Q: The target is the putative Se/S carrier protein-like domain-containing protein from Denitrobacterium detoxificans.

Its sequence, possibly a single domain: MRLFSGKTETALVVAFDSTASAFAFSDAAGPAGIEGRLVPTPRSLSAGCGMAWRGAPASRESVESLLAAEGIDDARIALLQLK

The starting nanobody, numbered sequentially along the chain: EVQLVESGGGLVQAGGSLRLSCAASGFSISNSIGTWYRQAPGKEREWVAAIKPDGITNYADSVKGRFTISRDNSKNTVYLQMNSLKPEDTAVYYCNVLVPRRGGPPDLYWGQGTQVTVSS

Modelled complex:
């Protein structure tokens, strides 16, 4: 049996300037069918509220539409290699 | 067949108005997020307006107060009323509809786009 400690994958990450925006986005993602979770903001992103949302890269366009629908204007989207 | 078709674009003088329609067939928009995007030549596509299933709307700053997104579930259609048009609004306008699914990622539908040209 082999353990894949330290393995990374490409993830879609949304970083927020405010905690309120991070929670609003996360709360809206479930009903919209967009799978993901809140995570600590990765070091490779600019400073913000310290909270980001992580999901699959294929969700990029759905995430953009959800951000627009929620009126969230303090978010930045990036593709990152994460564990 | 599943389709999303935009219409209502055209040539209009600055200060004029146009109403875009985005008619869906083969699926229901009633529980969807409707979004209008636009893309001008040589620029990246940008969102313009969005409407949630509960009817709450949001707008890009560049169009607030001039554009109104709406939905008529009985006609399975999303609309964009564009007033006080400016040459800067010239673009191909695309309708996008996000439909949640049970047990999987949402379905995401795009129309082919409709050209809006605003002359000064």
């Amino acid at each position: 049996m082999r353990l894949f400690s330290g393995k990374t994958e490409t993830a879609l990450v949304v970083a927020f300037d405010s905690t309120a925006s991070a929670f609003a986005f996360s709360d809206a993602a479930g009903p919209a069918g967009i799978e993901g979770r809140l995570v600590p903001t990765p070091r490779s992103l600019s400073a913000g509220c310290g909270m980001a949302w992580r999901g699959a890269p294929a969700s990029r366009e759905s995430v953009e539409s959800l951000l627009a629908a929620e009126g969230i204007d303090d978010a930045r989207i990036a593709l990152l290699q994460l564990k | 067949e599943v389709q999303l078709v935009e219409s209502g674009g055209g040539l209009v003088q600055a200060g004029g108005s146009l109403r875009l329609s985005c008619a869906a067939s083969g699926f229901s928009i009633s529980n969807s997020i409707g979004t209008w995007y636009r893309q001008a030549p040589g620029k990246e596509r940008e969102w313009v307006a969005a409407i949630k299933p509960d009817g709450i709307t949001n707008y890009a700053d560049s169009v607030k107060g001039r554009f109104t997104i709406s939905r008529d579930n009985s006609k399975n259609t999303v609309y964009l009323q564009m007033n006080s048009l400016k040459p800067e609004d010239t673009a191909v306008y695309y309708c996008n509809v996000l439909v949640p699914r049970r047990g999987g990622p949402p379905d995401l539908y795009w129309g082919q786009g409709t050209q809006v040209t605003v002359s000064s």

A: All structures and outcomes here, whether gains, losses or ties, are computed rather than measured.

Q: What does I33→P, in the binder's CDR1, do?

A: Predicted binding is much weaker. The isoleucine rests against A69 on a target helix, and with proline the nanobody has no reliable placement on the target. Proline has less reach and constrains the backbone, either of which could matter. The starting design remains the running best.

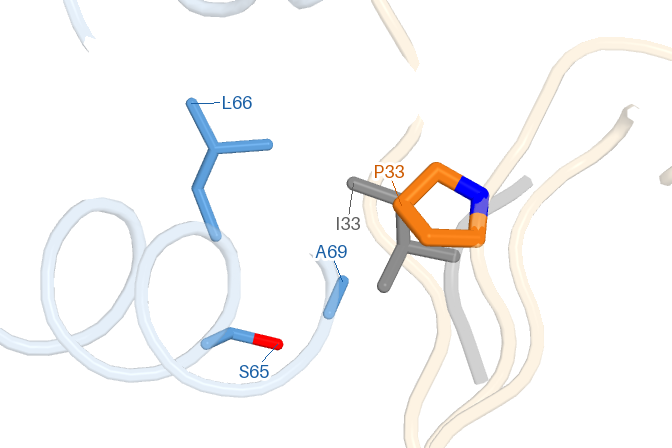
I33→P near target S65, L66 and A69, with the old side chain gray, the new one orange and target residues blue. Here and below, any dashes link polar atoms that lie close in one sampled model; the text goes by what most predictions agree on, which may be fewer bonds.

Q: And I33→M at the same position?

A: This mutant is a far poorer predicted binder. Its position on the target is uncertain, so there are no new contacts to compare. Methionine is hydrophobic too, but longer and more flexible, which suggests that isoleucine's branched shape matters beside target A69.

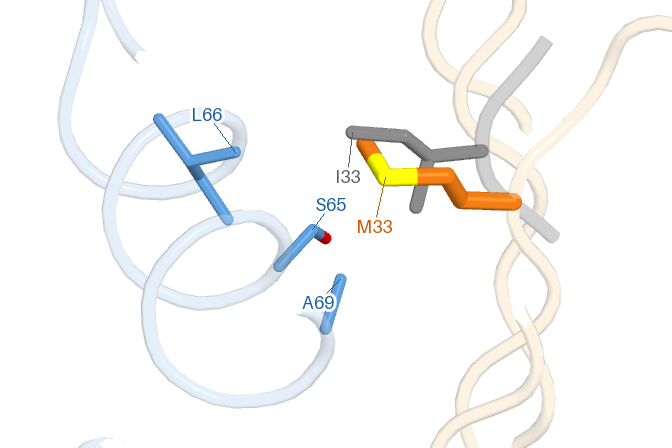
I33→M with target S65, L66 and A69.

Q: How does A50→V, in CDR2, fare?

A: It is computed to be strongly unfavorable. The binder's alanine lies against target A68 and A69, and the valine mutant yields no dependable complex. Alanines facing one another let two backbones come very close, so there may be no room for extra methyl groups.

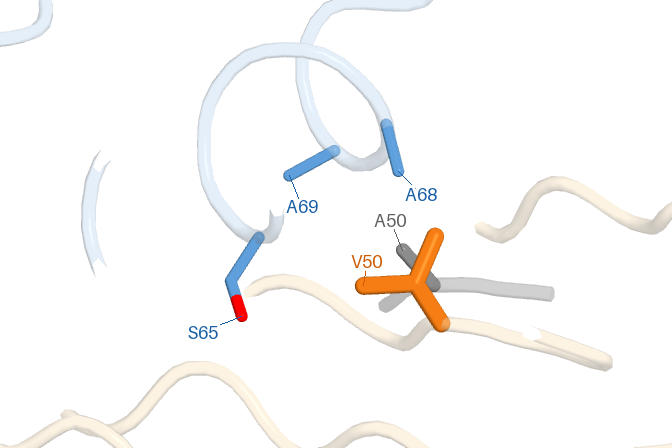
A50→V with target S65, A68 and A69.

Q: What about G104→S in CDR3?

A: Predicted binding is about the same. Glycine only grazes target G33, as does serine, so the added hydroxyl seems to have little to engage. Elsewhere, binder K52 loses its packing against target E70 but keeps the salt bridge. The edit is not carried forward.

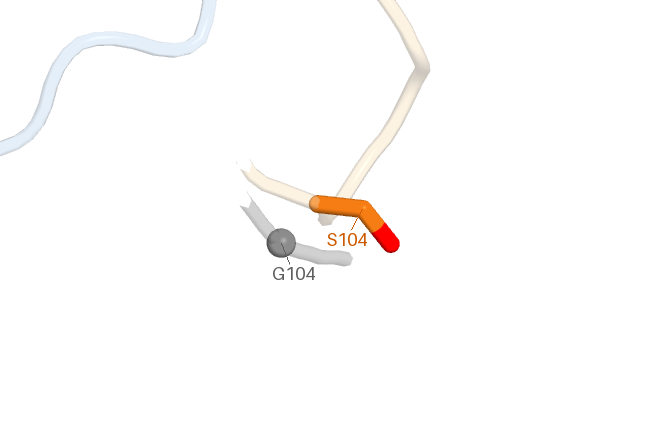
G104→S, with no target residue near enough to be drawn.

Q: What happens with K52→I in CDR2?

A: The mutant is a much poorer predicted binder. Lysine lies along target A69 and E70 and pairs its positive charge with that glutamate. Isoleucine cannot form this salt bridge, a plausible cause of the loss, though the mutant's placement is too uncertain to show what else changes.

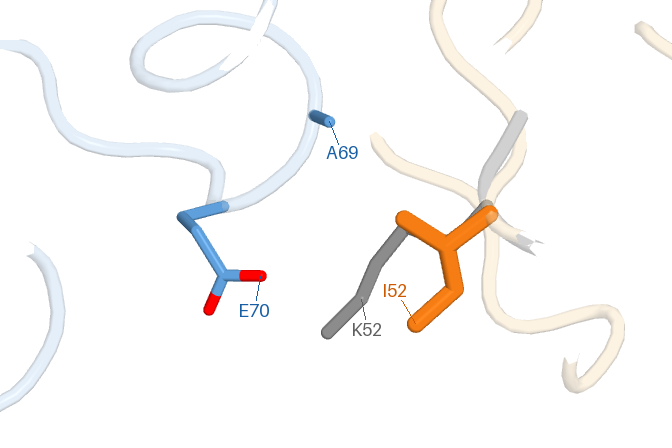
K52→I with target A69 and E70.

Q: And P100→F in CDR3?

A: Predicted binding is stronger, and this mutant becomes the running best. Like proline, phenylalanine contacts target A32, but its larger ring probably covers more nonpolar surface. Binder I33 also gains contact with target L66, while binder K52 gives up its packing against target E70. The benefit may therefore come partly from a small resettling of the interface.

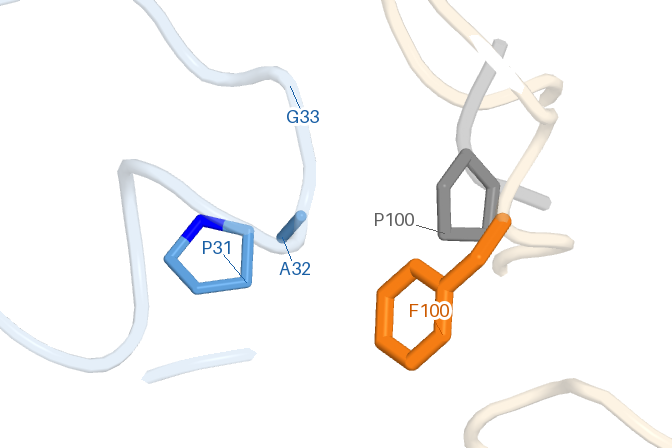
P100→F with target P31, A32 and G33.

Q: With F100 in the binder, what does I33→H do?

A: It is computed to be unfavorable. Isoleucine now touches target L66 and A69, whereas histidine keeps only A69. Binder Y37 also loses its hydrogen bond to the side chain of target S65. A flat, polar ring seems a poorer match for this nonpolar patch, and isoleucine stays.

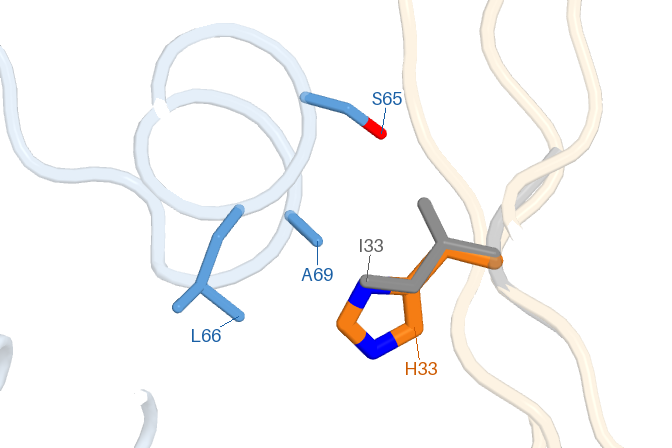
I33→H with target S65, L66 and A69.

Q: How about A50→M?

A: Predicted binding is far weaker than for the running best. The alanine's close fit against target A68 and A69 gives way to a complex with no trustworthy arrangement. Methionine can bend in ways valine cannot, so the shared problem is probably added volume.

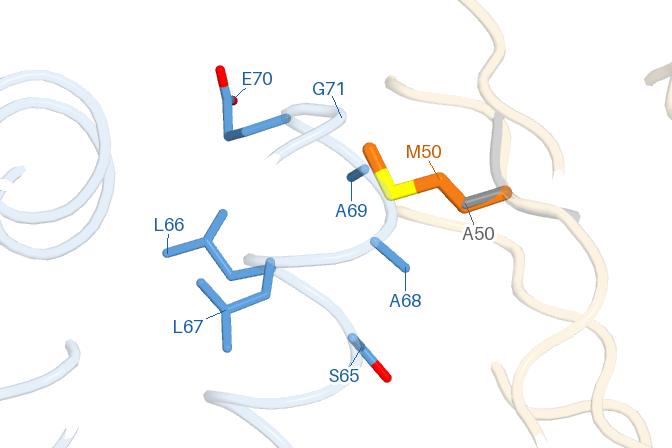
A50→M laid onto the earlier design's pose, with target S65 through G71.

Q: What does I33→P do now that the binder carries F100?

A: It again gives a much poorer predicted binder. This time the contacts can be read: proline reaches target A69 but not L66, and binder Y37 loses its hydrogen bond to the target's S65 side chain. Binder L98 picks up contact with L66, apparently without making up the difference. The losses match those with histidine, suggesting that isoleucine also helps seat the target helix against Y37.

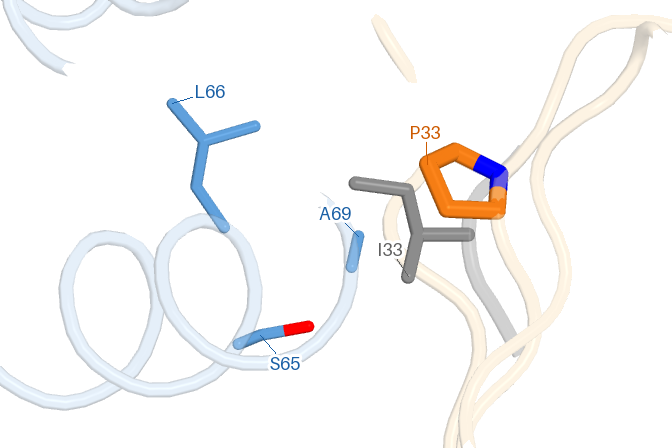
I33→P beside target S65, L66 and A69.

Q: What comes of N96→S in CDR3?

A: The edit is computed to be roughly neutral. Asparagine hydrogen-bonds to target S65, while the shorter serine only brushes it. That bond appears to add little, perhaps because polar groups must give up bonds to water to form it. The running best keeps asparagine.

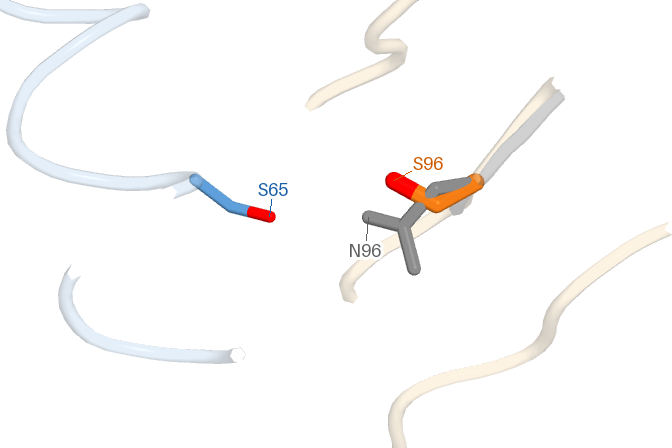
N96→S with target S65.

Q: And T35→V in CDR1?

A: This mutant is a better predicted binder and takes over as the running best. Threonine makes only glancing contact with target S65, whereas valine sits against it. The two side chains have nearly the same shape, with a methyl replacing a hydroxyl, so the likely gain is closer packing without the cost of burying a polar group.

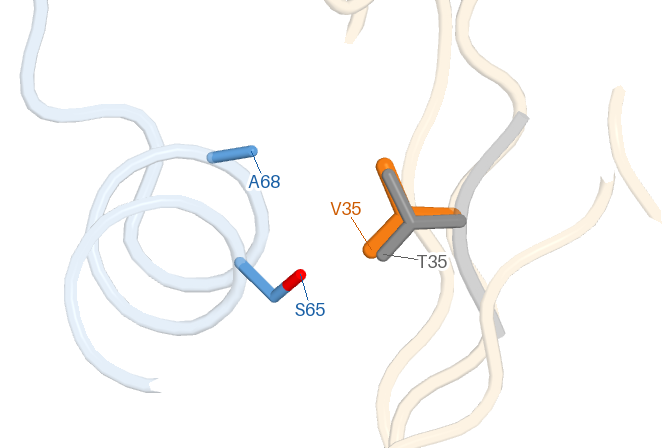
T35→V with target S65 and A68.

Q: On the binder with V35 and F100, what does N58→G in CDR2 do?

A: Predicted binding is much weaker. Asparagine hydrogen-bonds to the backbone of target A69 and leans on G71, just past the end of the helix. Glycine makes no lasting contact with the target. Backbone carbonyls at a helix end often lack partners, which may make a donor valuable here, and glycine may also loosen CDR2.

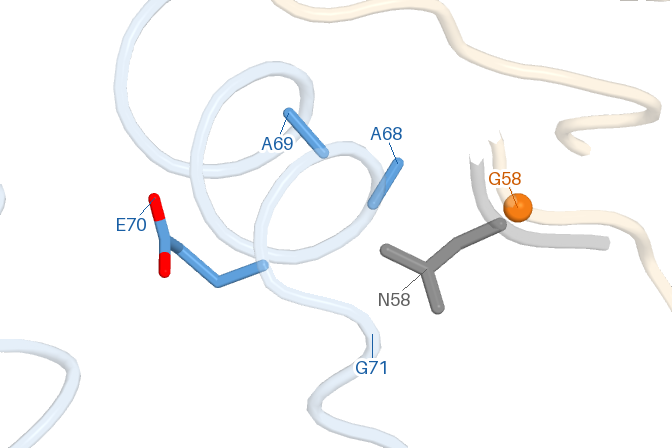
N58→G with target A68, A69, E70 and G71.

Q: How does L98→V in CDR3 compare?

A: Predicted binding is essentially unchanged. Leucine presses against target S62, while valine only skims S62 and S65. Binder L108 gains contact with S62, possibly compensating, and binder R45 loses its salt bridge to target E61. The running best retains leucine.

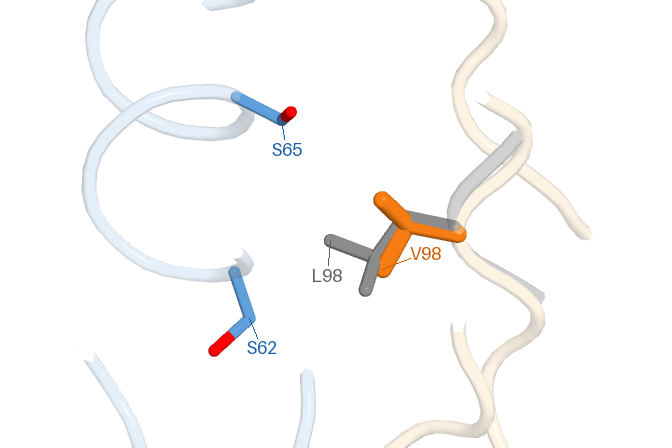
L98→V with target S62 and S65.

Q: What is the effect of A50→F?

A: It is computed to be highly unfavorable. No convincing bound arrangement emerges. Phenylalanine's rigid ring is far larger than the methyl that meets target A68 and A69, and it probably holds the two surfaces apart.

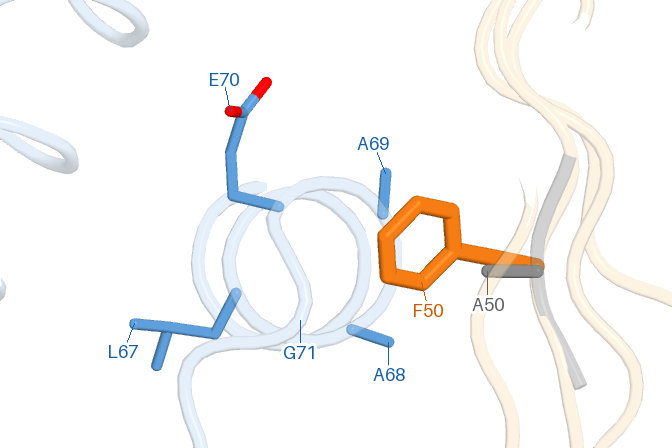
A50→F laid onto the earlier design's pose, with target L67 through G71.

Q: And A50→V, with V35 and F100 in the binder?

A: Once more, predicted binding is far weaker. Here valine does contact target A68 and A69, but its neighbors are disturbed. Binder Y37 loses its hydrogen bond to the backbone of target S65. Binder N58 switches its hydrogen bond from the backbone of target A69 to that of A68 and leaves G71. The extra bulk seems to push the helix out of register, even though the edited position keeps its partners.

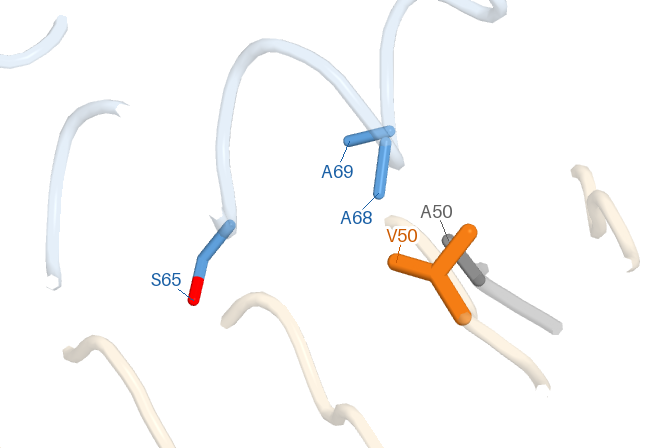
A50→V beside target S65, A68 and A69.

Q: What about P105→V in CDR3?

A: The mutant is a poorer predicted binder, so proline stays. Both residues make only marginal contact with target G33, and the contacts do not explain the result. Proline may help hold the loop in shape.

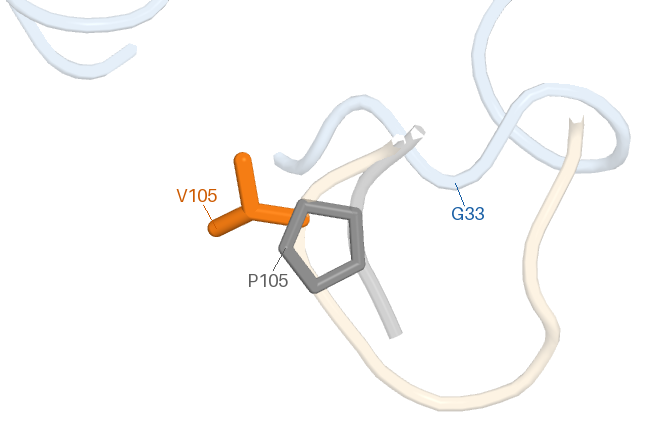
P105→V with target G33.

Q: How does F100→Y fare?

A: It is computed to be about neutral. Tyrosine keeps the contact with target A32 and adds one with P31, without an evident benefit. The aromatic ring common to both residues probably does the useful work, and phenylalanine is retained.

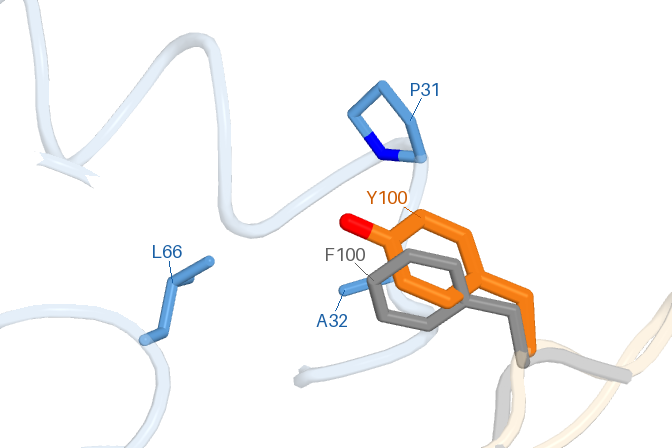
F100→Y with target P31, A32 and L66.

Q: Which design is best overall?

A: The one carrying T35→V/P100→F, a far better predicted binder than the starting nanobody, with a confidently modelled interface.

Its sequence: EVQLVESGGGLVQAGGSLRLSCAASGFSISNSIGVWYRQAPGKEREWVAAIKPDGITNYADSVKGRFTISRDNSKNTVYLQMNSLKPEDTAVYYCNVLVFRRGGPPDLYWGQGTQVTVSS

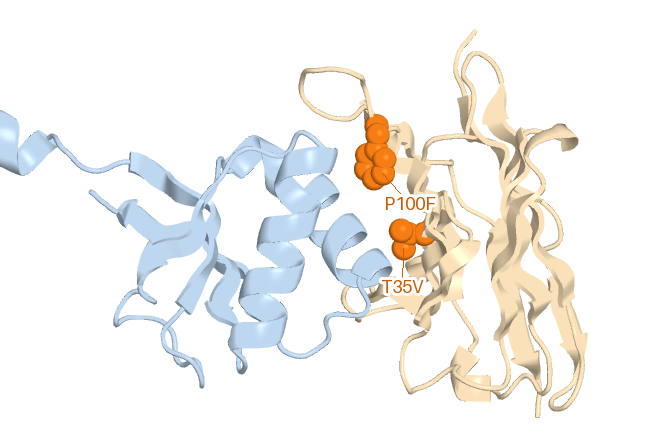
The whole final complex, with the target pale blue, the binder pale orange and the T35→V/P100→F side chains as orange spheres.

Q: What does this target want from a binder?

A: The predictions favor a close fit along the target helix from E61 to E70, whose small alanines and serines leave little room for error. On the binder, that means isoleucine at 33 against target L66 and A69, valine at 35 against target S65, and alanine at 50 against target A68 and A69. Bulk is welcome at binder position 100, where phenylalanine or tyrosine covers target A32.

Around that center, they favor polar partners: binder Y37 hydrogen-bonding to target S65, binder N58 to the backbone of target A69, and binder K52 pairing with target E70. Binder W47 also meets target A68, binder P106 meets target G33 and I34, and binder R45, L108 and W110 gather around target E61, with R45 reaching target E64 too. No edit tests those residues or Y37 directly, nor the like charges of binder D61 and target D73 lying close together.

The predictions tolerate serine at binder positions 96 and 104 and valine at 98, without rewarding them. They disfavor enlarging binder A50, replacing I33 with proline, methionine or histidine, trading K52 for isoleucine, stripping away the N58 side chain, and exchanging P105 for valine.